The target is a cupin domain-containing protein from Actinomycetes.

Target sequence, possibly a single domain of the protein: MTIVVEFPPGDPGTPPHRHPGPAFGYVLEGEMVFELEGEPPRVLRAGDVFWEPGGDVIHYQDGNHRDDVPVKYTVTMFCDPDKPMLTLVEEDELARRASRRVPA

Starting antibody Fv, with each chain numbered sequentially: VH: EVQLQQSGAELVKPGASVKLSCTASGFTITGYTIHWVKQRPEQGLEWIGRIVPYNGKTKYDPKFQGKATITADTSSNSAYLQLSSLTSEDTAVYYCSRSDSITNALYWGQGTLVTVSA VL: DIQMTQSPSSLSASLGGKVTITCKASQDVYKFLAWYQHKPGKGPRLLIHYASTLEPGIPSRFSGSGSGRDYSFSISNLEPEDIATYYCLQLSFPFTFGGGTKLEIK

Here is the predicted structure of the unmutated complex.
Amino acid sequence: MTIVVEFPPGDPGTPPHRHPGPAFGYVLEGEMVFELEGEPPRVLRAGDVFWEPGGDVIHYQDGNHRDDVPVKYTVTMFCDPDKPMLTLVEEDELARRASRRVPA
Amino acid sequence: EVQLQQSGAELVKPGASVKLSCTASGFTITGYTIHWVKQRPEQGLEWIGRIVPYNGKTKYDPKFQGKATITADTSSNSAYLQLSSLTSEDTAVYYCSRSDSITNALYWGQGTLVTVSA
Amino acid sequence: DIQMTQSPSSLSASLGGKVTITCKASQDVYKFLAWYQHKPGKGPRLLIHYASTLEPGIPSRFSGSGSGRDYSFSISNLEPEDIATYYCLQLSFPFTFGGGTKLEIK
Repeated sequence: MTIVVEFPPGDPGTPPHRHPGPAFGYVLEGEMVFELEGEPPRVLRAGDVFWEPGGDVIHYQDGNHRDDVPVKYTVTMFCDPDKPMLTLVEEDELARRASRRVPA
Repeated sequence: EVQLQQSGAELVKPGASVKLSCTASGFTITGYTIHWVKQRPEQGLEWIGRIVPYNGKTKYDPKFQGKATITADTSSNSAYLQLSSLTSEDTAVYYCSRSDSITNALYWGQGTLVTVSA
Repeated sequence: DIQMTQSPSSLSASLGGKVTITCKASQDVYKFLAWYQHKPGKGPRLLIHYASTLEPGIPSRFSGSGSGRDYSFSISNLEPEDIATYYCLQLSFPFTFGGGTKLEIK
């Protein structure tokens, strides 16, 4: 499935979450903060691509880097259509996983 | 049944501080952004700021920097608004609300009246 | 900050009628605009988000439209429970509200 995600200026995006399977993204407009567990956060701009393996990997940040323009990107996912596209990671697990994050 | 239950009305003296609470039920605040909004009598609504509870990061309208401090306690599923150096201009109803990344829209608590009286 | 100019500040209309409220932003808000109903003693109730998307459980007699800087909200087939104050909210940082519209039904 493919969706278009859009965040207004200044929006922090989705809280830490997981996807059930691989996801591929393409930034259409603006600037996105992209952070996967085990990698430093990056700023992605229009024309940049990203992917995430899904499964056990936590996706920490996907929000708008800018306070003055929206960010817009596509997400294409190969997933079971009967399962949710994402699940939030609970606080106790975030605490257990915190040391796996890589500072900017 | 998503609810944001706010603390009761406050009557406080000028120069004091007050801390208002907002407790979520039916959802976990780490999945959302929590906002605070001010409404003075016969005036409109003013956005104070927000917190991202899972990491504690805040943003404020510049008009409220130095006046308002927003915090969250994920273990109690609650957010807080502290107002300092109270004046009569701080007399208002204060709302907490939540938003998510999908709708970017607010769902509100019932409000807490703060009255600042000399 | 983005200024939101909401018009009119008050309305009086008949049951079964239709009203339209507008909000004009000082700059593009990219359809990140919501409409709220506010009754005394309660928190505001979300009616519409993303300019035109009706919230689950809200009657279809409520509608919204617009883009860029110009947004409209309408209530058709007015009912007594529609007596309230209505606000627009733009969701770019920092969030700003329209001045509100008090609706009375005669």

Every structure here is a computational model, and every gain, loss or unchanged result is an estimate rather than a measurement.

## Variant 1: heavy-chain T33N

The heavy-chain substitution T33N, in CDR-H1, is expected to enhance affinity over the starting design. Threonine only grazes target Pro12, and asparagine does the same. A branched hydroxyl side chain gives way to a slightly longer amide, but no new contact appears to explain the gain. This variant becomes the working design.

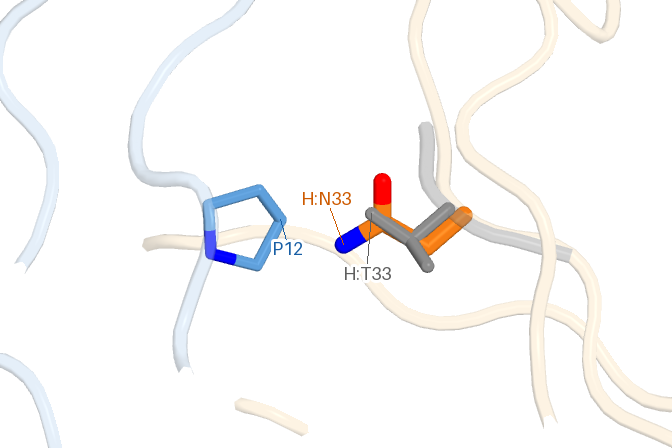
Heavy-chain T33N beside target Pro12, with the old side chain in gray, the new one in orange and the target in blue. The close-ups each come from a single predicted structure, whose polar contacts are dashed; the text counts only contacts that most of the models share.

## Variant 2: light-chain F93H

With F93H in light-chain CDR-L3, predicted affinity is far lower than in the working design. Phe93 lies against target Asp67 and forms a backbone-to-backbone hydrogen bond with target Pro9. The histidine variant has no reliable modelled pose, so its contacts are unknown. Histidine has the same backbone groups, which suggests that the larger, less polar phenyl ring helps seat this loop. Phe93 stays.

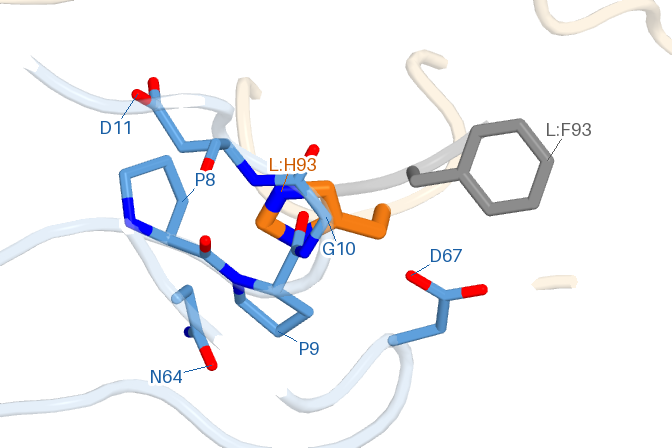
Light-chain F93H, overlaid on the earlier design's pose, near target Pro8 through Asp11, Asn64 and Asp67.

## Variant 3: light-chain F32I

The calculation strongly disfavors F32I in light-chain CDR-L1. Phe32 rests on target Glu6, Phe7 and Pro8, where a strand runs into a proline-rich loop. With isoleucine, the antibody cannot be placed on the target with confidence. A short, branched side chain probably cannot cover this stretch as a flat ring does, and the substitution is dropped.

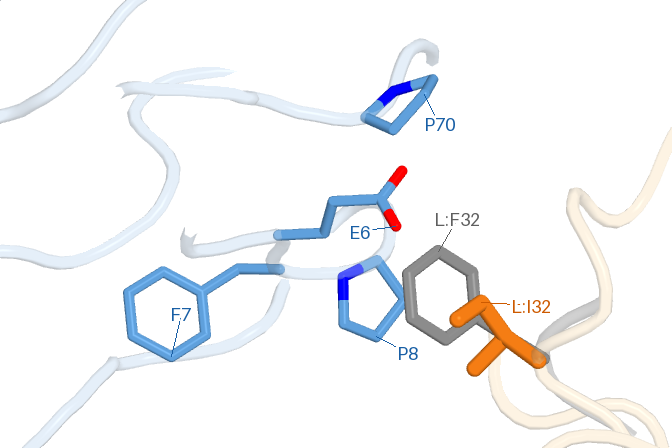
Light-chain F32I, superimposed on the earlier pose, with target Glu6, Phe7, Pro8 and Pro70.

## Variant 4: heavy-chain N33W

Heavy-chain N33W, in CDR-H1, scores far below the working design. Where asparagine just brushes target Pro12, tryptophan presses against target Pro12, Gly13, Thr14 and Pro15. The added contact brings no predicted benefit, perhaps because the bulky indole crowds the loop or shifts its fit with the rest of the antibody. Asn33 is retained.

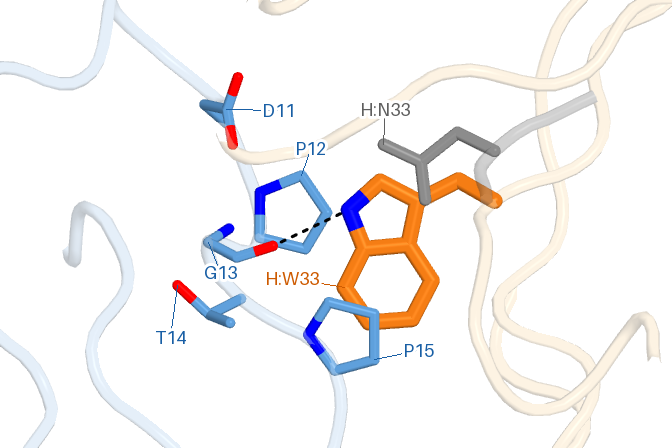
Heavy-chain N33W alongside the target loop from Asp11 to Pro15.

## Variant 5: light-chain F32L

The variant carrying light-chain F32L in CDR-L1 is predicted to bind much worse. The phenyl ring that covers target Glu6, Phe7 and Pro8 is gone, and no dependable pose emerges. Leucine branches farther from the backbone than isoleucine yet fares similarly, so hydrophobicity alone seems insufficient here. The working design keeps Phe32.

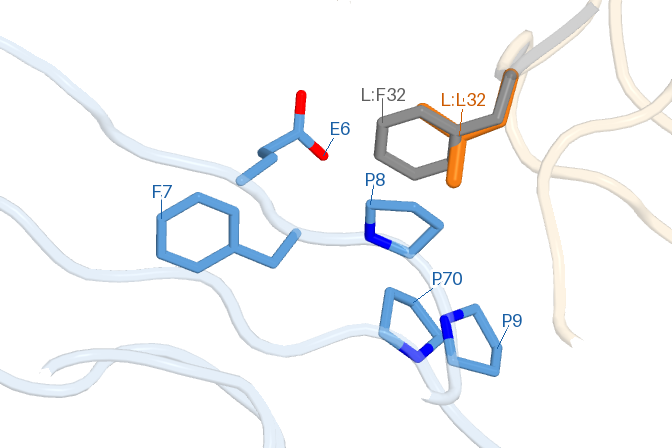
Light-chain F32L, placed on the earlier pose, near target Glu6 through Pro9 and Pro70.

## Variant 6: light-chain F32W

Light-chain F32W, at the same CDR-L1 position, is expected to reduce affinity. Tryptophan still packs against target Glu6 and Pro8 and adds a hydrogen bond to Glu6, but it gives up the contact that phenylalanine makes with target Phe7. The penalty is milder than with the aliphatic residues, consistent with a preference for a ring. The substitution is not kept.

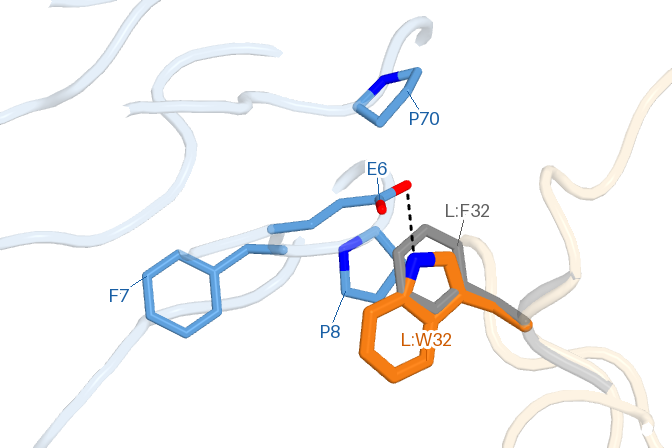
Light-chain F32W with target Glu6, Phe7, Pro8 and Pro70.

## Variant 7: heavy-chain N104Q

Predicted affinity is higher with N104Q in heavy-chain CDR-H3. Asn104 only skims target Pro8 and Asp11, whereas Gln104 settles onto Pro8. Nearby, heavy-chain Ser101 gains packing against target Thr14. The extra methylene plausibly lets the side chain reach the proline ring while preserving its polar amide. N104Q joins T33N in the working design.

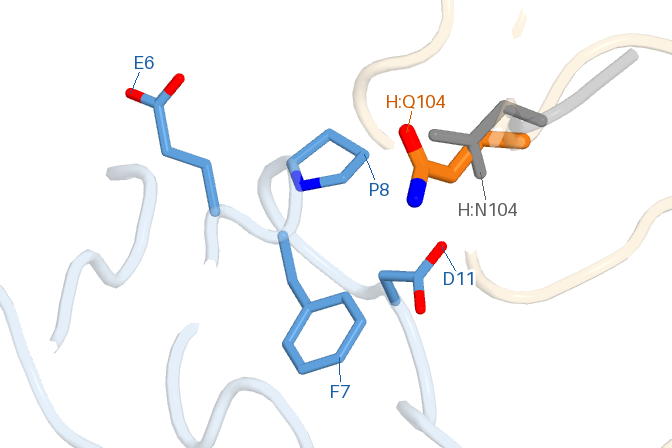
Heavy-chain N104Q near target Glu6, Phe7, Pro8 and Asp11.

## Variant 8: light-chain Y30F

Y30F, in light-chain CDR-L1, scores below the working design. Both tyrosine and phenylalanine lie against target Pro70, so the contacts do not account for the drop. The missing hydroxyl may suit a partly exposed position, though no hydrogen bond from it to the target is seen. Tyr30 remains.

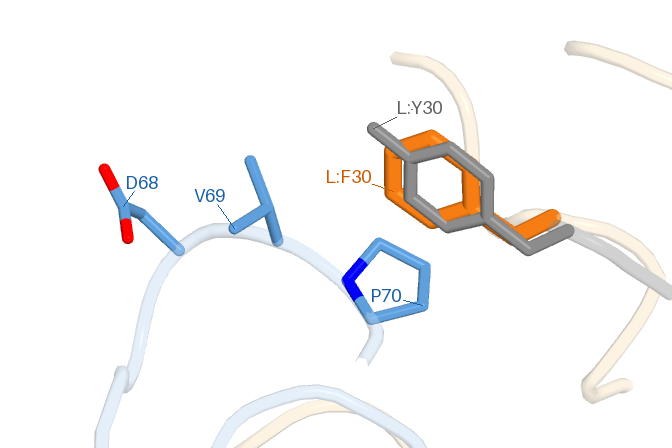
Light-chain Y30F beside target Asp68, Val69 and Pro70.

## Variant 9: light-chain L91M

Light-chain L91M, in CDR-L3, leaves predicted affinity essentially unchanged. Leucine and methionine both make only glancing contact with target Pro8 and Pro9. These hydrophobic side chains are similar in size, and the more flexible methionine finds nothing further to engage. The working design continues with Leu91.

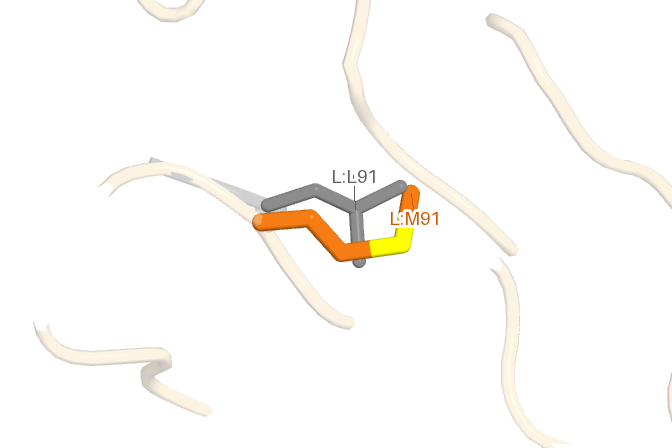
Light-chain L91M, with no target residue near enough to be drawn.

## Variant 10: light-chain F32Y

The calculation disfavors light-chain F32Y in CDR-L1. Tyrosine forms a hydrogen bond with target Glu6 and stays on target Pro8, but loses phenylalanine's packing against target Glu6 and Phe7. As with tryptophan, the new polar contact apparently fails to repay a poorer fit of the ring in this setting. Phe32 is kept.

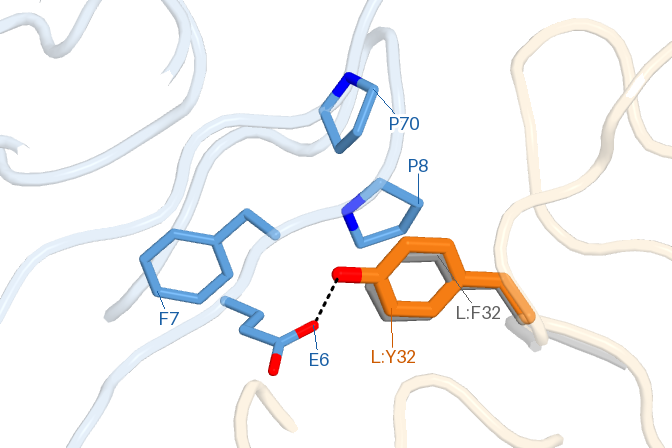
Light-chain F32Y next to target Glu6, Phe7, Pro8 and Pro70.

## Variant 11: light-chain Y50F and F93W

Together, light-chain Y50F in CDR-L2 and F93W in CDR-L3 are expected to reduce affinity sharply. In the working design, Tyr50 hydrogen-bonds to target Glu6, while Phe93 meets target Asp67 and bonds through its backbone to target Pro9. The variant yields no trustworthy pose. Removing the hydroxyl, enlarging the ring or both could be responsible, since neither substitution is tested alone. Both are discarded.

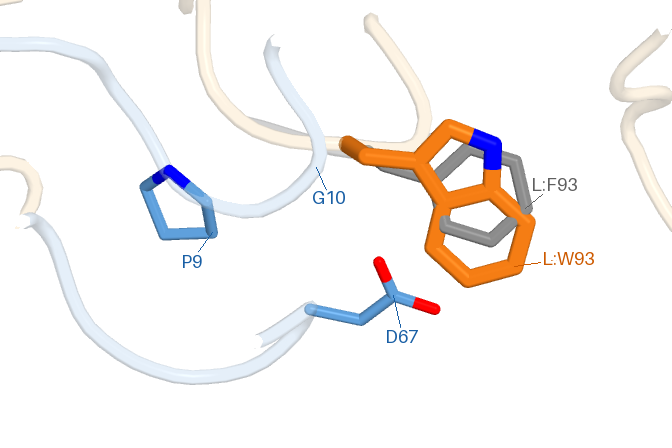
Light-chain F93W, mapped onto the earlier pose, with target Pro9, Gly10 and Asp67.

## Variant 12: heavy-chain Y54W and S101Y

Combining heavy-chain Y54W in CDR-H2 with S101Y in CDR-H3 gives a variant that is predicted to bind better. Tyr54 lies on target Pro15 and Pro16, and tryptophan keeps these contacts while extending to target Tyr60 and Arg101. Heavy-chain Ser101 packs only against target Thr14, whereas tyrosine also reaches target Pro15 and Leu86.

Broad aromatic faces pair well with proline rings and leucine, so the gain plausibly comes from covering more of this surface. How it divides between the substitutions is unknown. Both enter the working design.

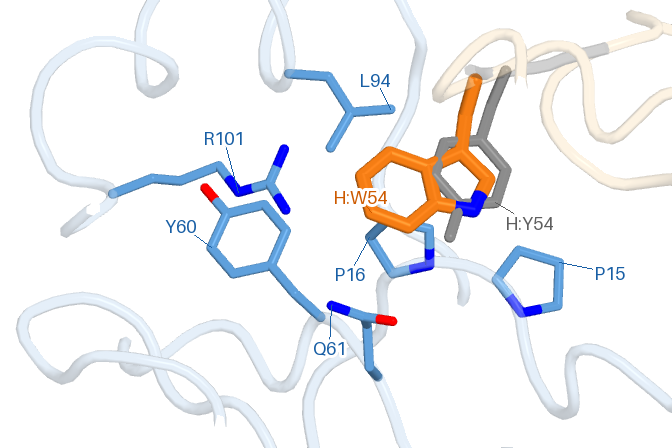
Heavy-chain Y54W among target Pro15, Pro16, Tyr60, Gln61, Leu94 and Arg101.

## Variant 13: light-chain F32Y

On the updated working design, light-chain F32Y in CDR-L1 makes little difference to predicted affinity. This time tyrosine preserves phenylalanine's packing on target Glu6, Phe7 and Pro8 and adds a hydrogen bond to the Glu6 backbone. Meanwhile, light-chain Tyr50 loses its own hydrogen bond to that residue, so the two effects may cancel. Comparison with variant 10 suggests that the cost of tyrosine depends on the rest of the interface. Phe32 stays in place.

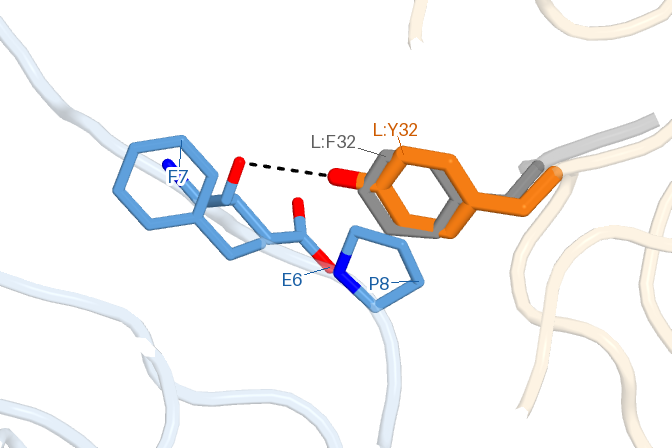
Light-chain F32Y against target Glu6, Phe7 and Pro8.

## Variant 14: heavy-chain T28N

Heavy-chain T28N, in CDR-H1, scores about level with the working design. Threonine has no consistent contact with the target, and asparagine comes only just within reach of target Glu90. An exchange of small polar residues at the rim probably buries too little surface to matter. It is not carried forward.

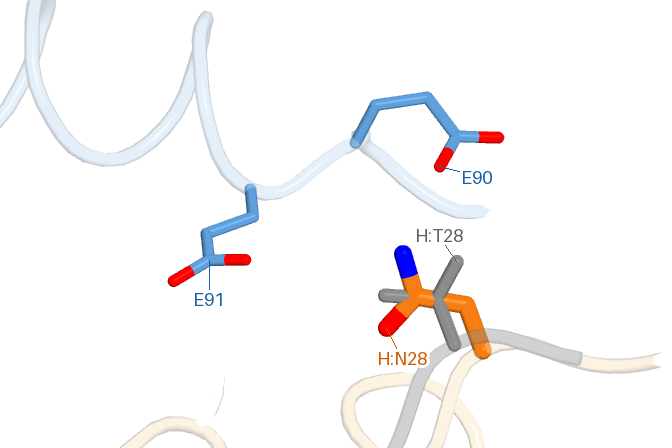
Heavy-chain T28N near target Glu90 and Glu91.

## Variant 15: heavy-chain Y32F and light-chain F32W

Pairing heavy-chain Y32F in CDR-H1 with light-chain F32W in CDR-L1 is neutral in the calculation. The heavy-chain ring only brushes target Pro15, with or without its hydroxyl. Light-chain Trp32 again hydrogen-bonds to target Glu6 and packs on Glu6 and Pro8, losing the contact with target Phe7.

Those are the same contacts as in variant 6, so they do not explain why the penalty disappears. The accompanying substitution or the intervening heavy-chain changes could be the cause. Neither substitution is adopted.

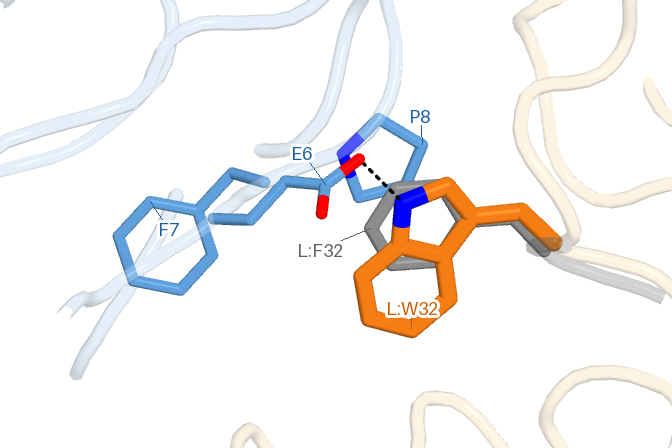
Light-chain F32W beside target Glu6, Phe7 and Pro8.

## Variant 16: light-chain F32L and L91V

Predicted affinity is far lower with light-chain F32L in CDR-L1 plus L91V in CDR-L3. Phe32 covers target Glu6, Phe7 and Pro8, and Leu91 lightly touches target Pro8 and Pro9. With both side chains made smaller, the modelled pose becomes uncertain. F32L alone had a similar effect in variant 5, making the lost ring the likely cause, while the contribution of valine is unresolved. The working design is unchanged.

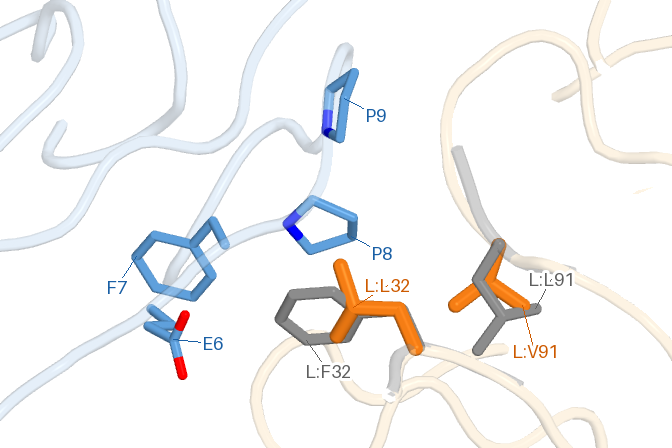
Light-chain F32L and L91V, overlaid on the earlier pose, with target Glu6 through Pro9.

## The final design

The best design overall is variant 12, which carries heavy-chain T33N, Y54W, S101Y and N104Q with the original light chain. It is predicted to bind far better than the starting antibody, and its interface is modelled with confidence.

Final sequence: VH: EVQLQQSGAELVKPGASVKLSCTASGFTITGYNIHWVKQRPEQGLEWIGRIVPWNGKTKYDPKFQGKATITADTSSNSAYLQLSSLTSEDTAVYYCSRSDYITQALYWGQGTLVTVSA VL: DIQMTQSPSSLSASLGGKVTITCKASQDVYKFLAWYQHKPGKGPRLLIHYASTLEPGIPSRFSGSGSGRDYSFSISNLEPEDIATYYCLQLSFPFTFGGGTKLEIK

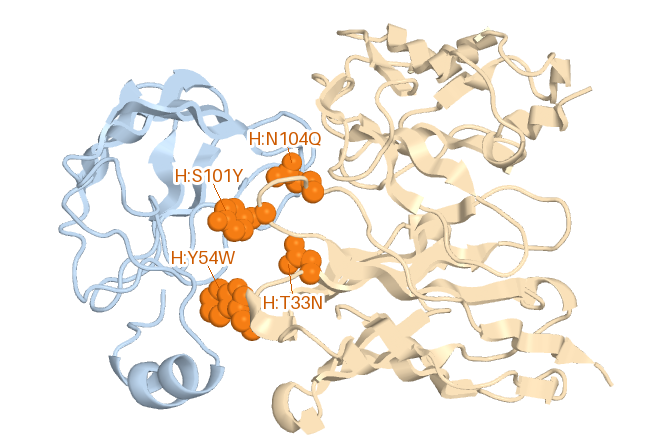
The whole final complex, with the target in pale blue, the antibody in pale orange and the side chains that differ from the start as orange spheres.

## What the predictions favor

The modelled interface centers on the target's proline-rich stretch from Glu6 to Pro16, and the predictions largely favor covering it with rings. On the light chain, position 32 needs an aromatic side chain over target Glu6, Phe7 and Pro8. Phenylalanine is the most consistent choice, with tyrosine and tryptophan at best matching it. Light-chain Phe93 is preferred beside target Pro9 and Asp67, and Tyr30 against target Pro70. Light-chain Tyr50 supplies a hydrogen bond to target Glu6, although its individual value is not isolated.

On the heavy chain, the calculation favors Trp54 and Tyr101 as a pair, spanning target Thr14 to Pro16 and reaching target Tyr60, Leu86 and Arg101. It also prefers glutamine at position 104, against target Pro8, and a compact asparagine at position 33, beside target Pro12.

Other modelled contacts are never varied. Heavy-chain Arg50 hydrogen-bonds to the target Gly10 backbone and, with Val52, packs on target Pro12. Heavy-chain Lys59 forms a salt bridge with target Asp67, heavy-chain Thr30 and framework Thr74 meet target Glu91, and light-chain Ser92 rests on target Pro9.

The predictions argue against leucine or isoleucine at light-chain 32, histidine at light-chain 93, removing the hydroxyl of light-chain Tyr30, combining light-chain Y50F with F93W, and tryptophan at heavy-chain 33. Conservative swaps at the margins, such as heavy-chain 28 and light-chain 91, offer little. Added bulk or a new hydrogen bond is no guarantee of higher predicted affinity, and the favored designs extend their reach while preserving the existing aromatic packing.